The binder covers a patch of β-strands and adjoining loops on a DUF3221 domain-containing protein, where valine, phenylalanine and methionine side chains lie among several acidic ones. All structures and binding effects described here come from computation, and none has been measured in a laboratory.

Target sequence: MKKIFYLFILLLALSACSESVNVKDIYVVTKKAESNQNTLNIEVVTAEKYTESMLNSIIIDISSQYDLKKVNGIRYSFFDMENDVSYANAIIAFSETGQFATGAKKKNIAEIIIKE

Starting minibinder, 71 residues: NNSPREFFRRIGRGPKERILDAIREAGDDEDAVVAVIKQIVREDPNLNVDLSEEDYHLIARAFKVYYKSQQ

Binder helices 1 and 4 make most of the starting interface. Binder F8, F63 and Y66 gather around target M81, while binder R5, R9, K16 and K68 form salt bridges with target E43, D84, E82 and D25, respectively.

Round 1 makes the binder substitutions R5W and S69D, and predicted affinity is lower. R5 pairs with target E43 and rests against F79, while binder S69 only grazes target A47. The variant cannot be placed reliably, but removing a positive charge and adding a negative one may suit this acidic surface poorly.

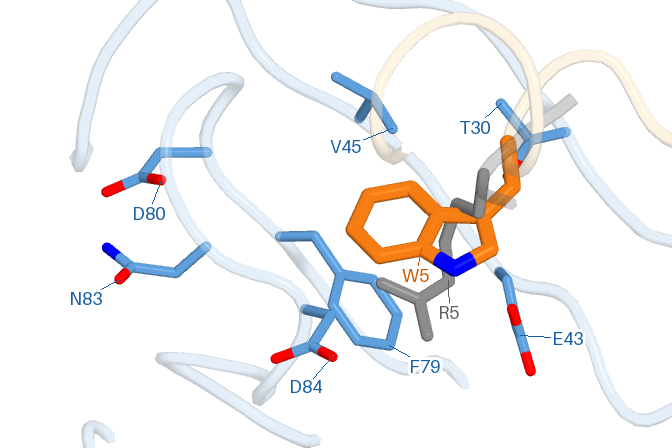
R5W near target E43, V45 and F79, with the old side chain in gray, the new one in orange and target residues in blue. In every panel, a dashed line is a polar contact in that particular model; the text goes by what most predictions agree on, which may be fewer bonds.

Round 2 applies R5H and K68H to the starting design and ranks worse. Mostly neutral histidine is a weak stand-in for the side chains that bridge to target E43 and D25, though no dependable binding mode emerges to confirm that explanation.

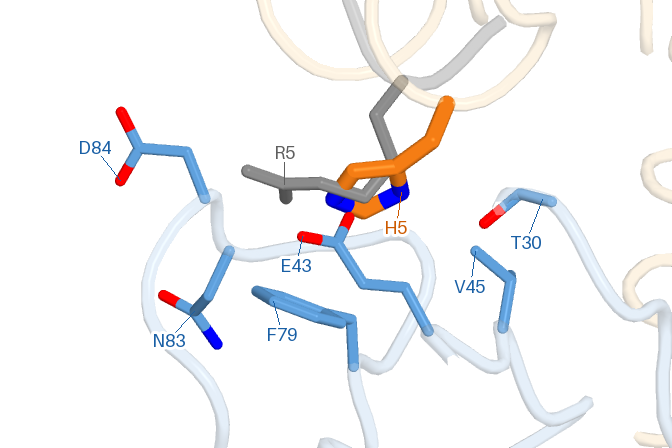
R5H with target E43, F79 and D84.

With R9E and F63K in round 3, the modelled interface deteriorates. An acid replaces the partner of target D84, and a charge replaces a ring lying on target M81. Either could be unfavorable, but the new contacts are uncertain.

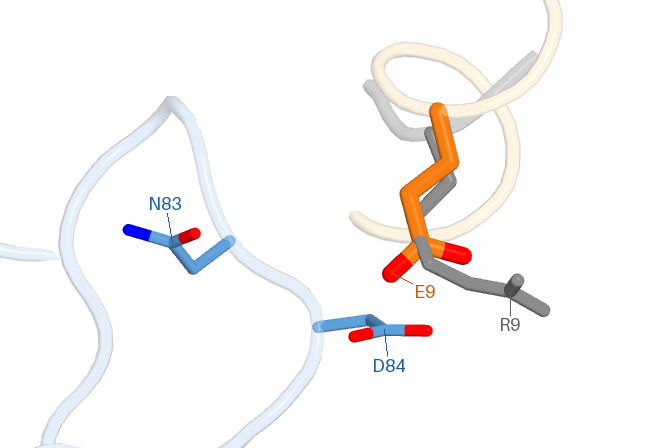
R9E beside target N83 and D84, with the variant laid onto the earlier design's pose.

Round 4 combines F63Y and V65L, and predicted affinity is higher, making this the running best. Y63 keeps the contact with target M81. L65 still meets target D25 and I26, and trades A47 for Y27 and V28. Binder R5 also gains a hydrogen bond to the backbone of target D84. Leucine's longer reach toward the strand may help, although its effect is not isolated.

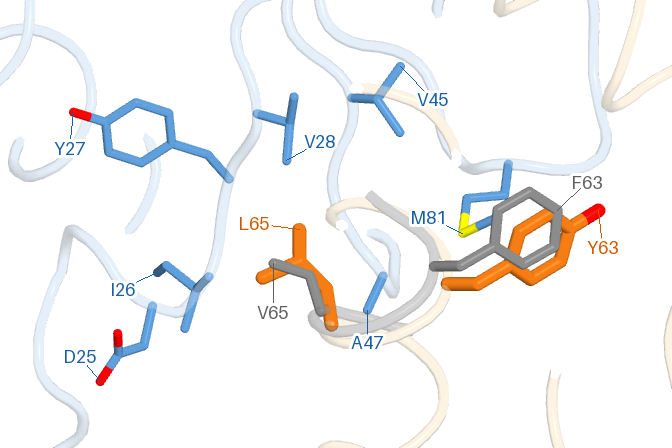
V65L and F63Y with target I26, Y27, V28 and M81.

Round 5, N2L with R5K, ranks worse and is dropped. Binder position 2 has no lasting target contact in either form. K5 retains target E43 and F79 but loses both the salt bridge and the backbone hydrogen bond to D84, so a looser hold on that loop is a plausible cost.

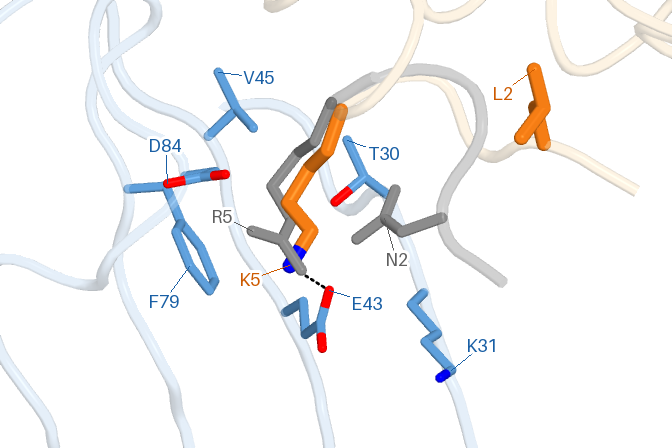
R5K and N2L with target T30, E43, F79 and D84.

Round 6 introduces R5I and L58R, and predicted affinity is much lower. Isoleucine cannot reproduce the polar bonds of R5, and arginine puts a charge where L58 sits against target V28 and T30. Both are suspects, as the variant has no trustworthy docked arrangement.

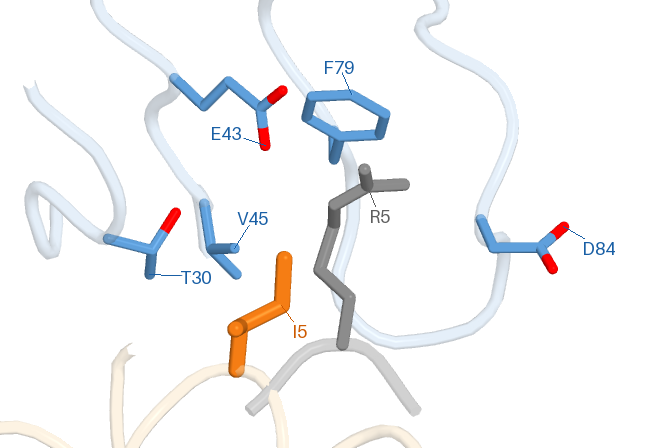
R5I among target E43, V45, F79 and D84.

Round 7 makes L58I alone, and the modelled interface improves greatly, so I58 is carried forward. Leucine touches target V28 and T30, whereas isoleucine keeps only T30. Binder F8 also loses target V45, and binder L65 loses target V28. The gain belongs to this substitution, but these losses do not explain it. The β-branched shape may simply fit better.

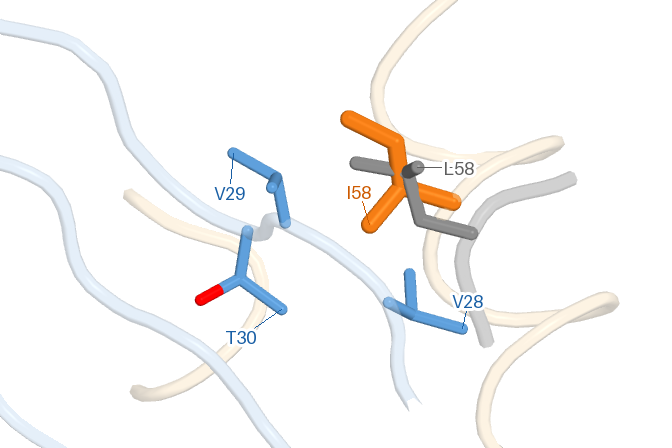
L58I next to target V28, V29 and T30.

After Y63F in round 8, predicted affinity is essentially unchanged, and Y63 stays. Either ring lies on target M81, suggesting that the hydroxyl matters little and that V65L may have been the useful part of round 4. Added contacts from binder R5 and F8 bring no evident benefit.

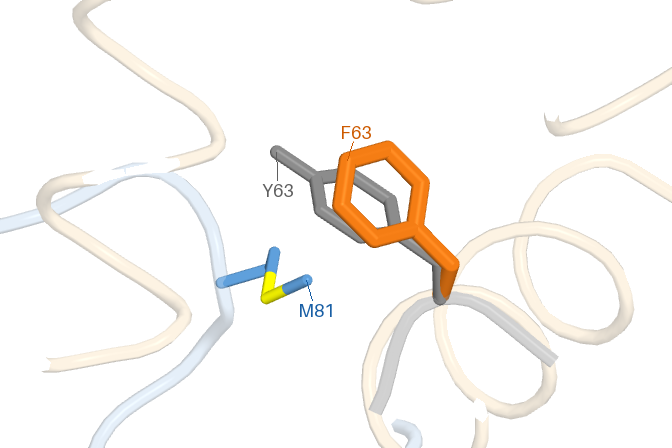
Y63F beside target M81.

Round 9 pairs Y63W with Y66K and ranks far worse. W63 hardly reaches target M81. K66 still touches M81 and turns tyrosine's hydrogen bond with target E82 into a salt bridge. The charge pair apparently cannot make up for disturbing the aromatic packing around the methionine.

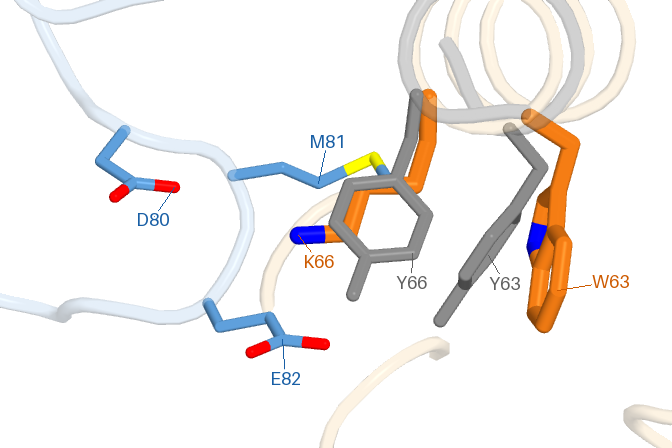
Y66K and Y63W with target D80, M81 and E82.

In round 10, F8H and I40V give higher predicted affinity, and both join the running best. H8 preserves the ring contact with target M81 and adds a hydrogen bond to E82, which phenylalanine's side chain cannot make. Binder R5 gains packing with target V45 and M81, and binder R61 with target V28. Binder position 40 makes no persistent target contact, so H8 is the likelier contributor, though an indirect effect of V40 remains possible.

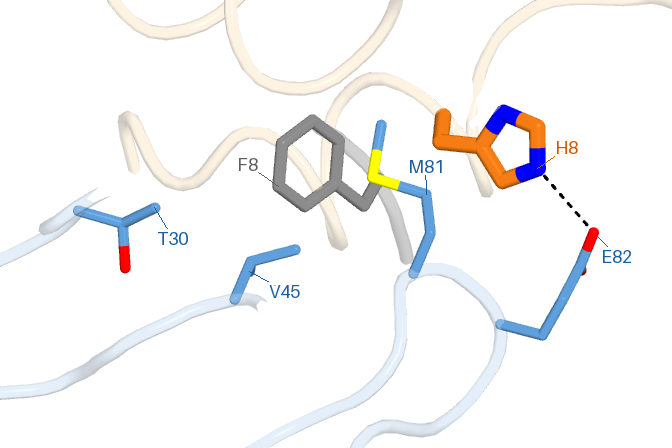
F8H with target V45, M81 and E82.

Round 11 brings A62W and L65W, and the modelled interface deteriorates sharply. In the running best, A62 touches target M81, and L65 nestles among target I26, Y27, V28, V45, T46 and A47. Two tryptophans probably overfill this space, although the resulting complex is too uncertain to inspect.

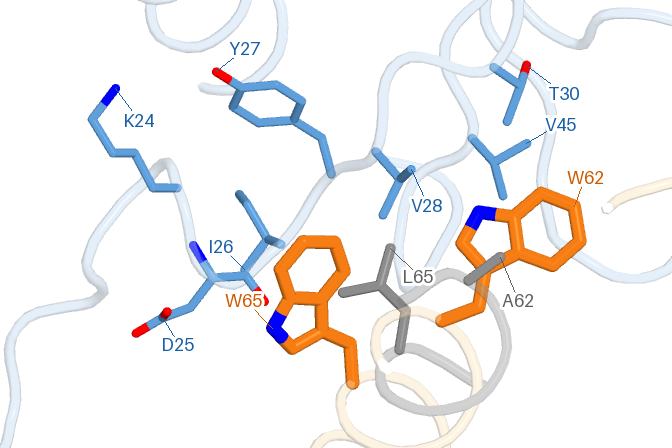
L65W and A62W with target I26, Y27, V28 and V45.

Round 12, R5Y with R9H, ranks far worse. R5 loses its salt bridges to target E43 and D84, and R9 its bridge to D84. Instead, Y5 hydrogen-bonds to target E43 and H9 to the backbone of target E82, while the bond from binder H8 to E82 disappears. Both new rings touch target D84, but leaving that acid without a charged partner may be costly.

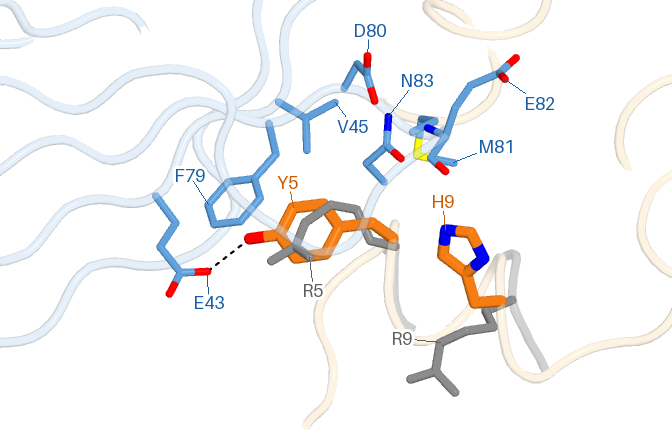
R5Y and R9H with target E43, F79, E82 and N83.

Round 13 makes R5Q and L51F, which rank better and are both kept. Q5 gives up arginine's salt bridges and backbone hydrogen bond, and lies against target F79, M81, N83 and D84. Binder H8 loses its hydrogen bond to target E82, and binder position 51 has no stable target contact before or after. The contacts leave the gain unexplained, but a charge at position 5 is evidently dispensable here, with R9 still paired to target D84.

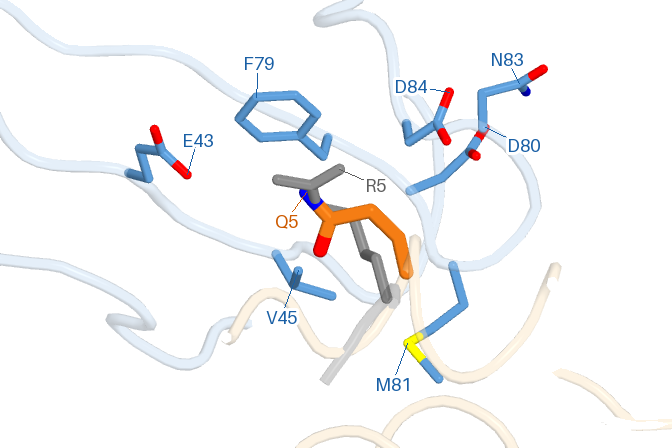
R5Q among target F79, M81, N83 and D84.

With P4T and I58S in round 14, predicted affinity is much lower. Both original residues lean on target T30. T4 keeps only target M81, S58 merely brushes the strand, and binder L65 loses target V45. New hydrogen bonds from binder N2 and H8 seem unable to replace the lost nonpolar packing.

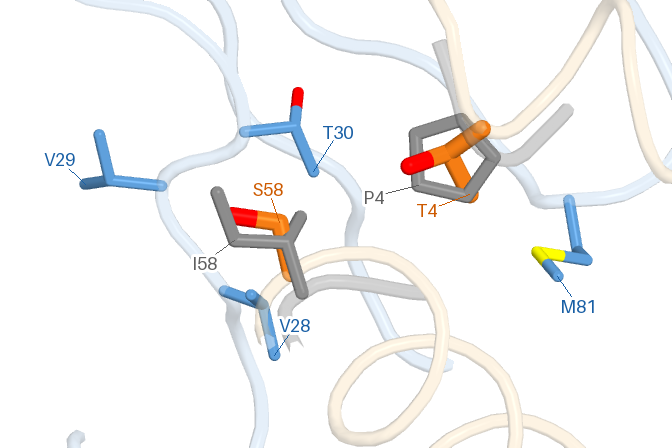
P4T and I58S with target V28, V29, T30 and M81.

Round 15 applies Q5S and A62V, and the modelled interface deteriorates markedly. Both positions leave target M81, S5 for target T30 and V62 for target V28. Binder K68 gains a salt bridge to target D25, but binder R9 loses its bridge to D84 and binder P4 loses T30. Such widespread changes suggest that the binder shifts to a poorer seat.

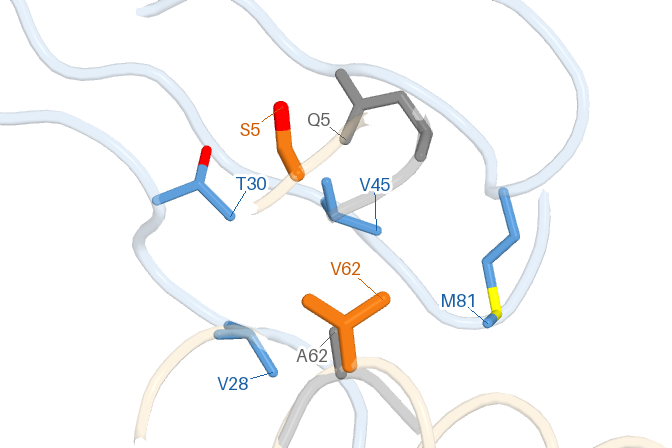
Q5S and A62V with target V28, T30 and M81, the old binder laid onto the new pose.

Round 16, H8K with S69M, ranks far worse. A flexible charged chain replaces the ring on target M81, and a longer residue replaces the serine that skims target A47. With no reliable placement for the variant, the cause stays open.

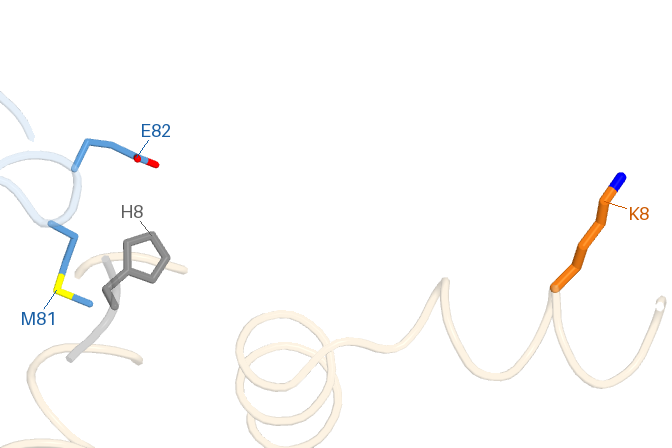
H8K near target M81 and E82, with the variant laid onto the earlier design's pose.

The overall best is the design from round 13, carrying R5Q, F8H, I40V, L51F, L58I, F63Y and V65L. It ranks far better than the start, and its interface is predicted with confidence.

Final sequence: NNSPQEFHRRIGRGPKERILDAIREAGDDEDAVVAVIKQVVREDPNLNVDFSEEDYHIIARAYKLYYKSQQ

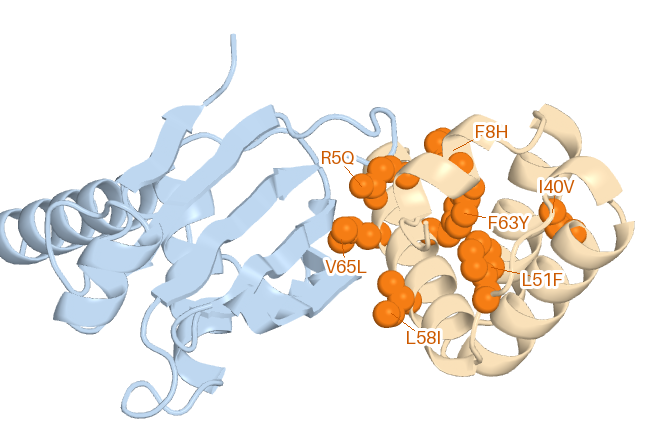
The final complex, with the target in pale blue, the binder in pale orange and side chains that differ from the start as orange spheres.

The predictions favor a binder that surrounds target M81, here with P4, Q5, H8, A62, Y63 and Y66. Tyrosine and phenylalanine serve about equally at binder position 63, while tyrosine at 66 also hydrogen-bonds to target E82. Along the strands they favor medium-sized aliphatic side chains: isoleucine at 58 against target T30, the only gain traced to a single substitution, and leucine at 65 against target I26, Y27 and V45 through A47. At the acidic loop, the preferred design keeps arginine at 9 paired with target D84, with neutral glutamine at 5 packed alongside.

The changes to avoid are inferred from paired substitutions, so each is less certain. They include extra bulk at binder positions 62 and 65, lysine in place of the rings around target M81, small polar or charged residues at 58, and removal of the positive charge at 9. In these models, an added salt bridge or hydrogen bond is no dependable replacement for close packing on target M81 and T30.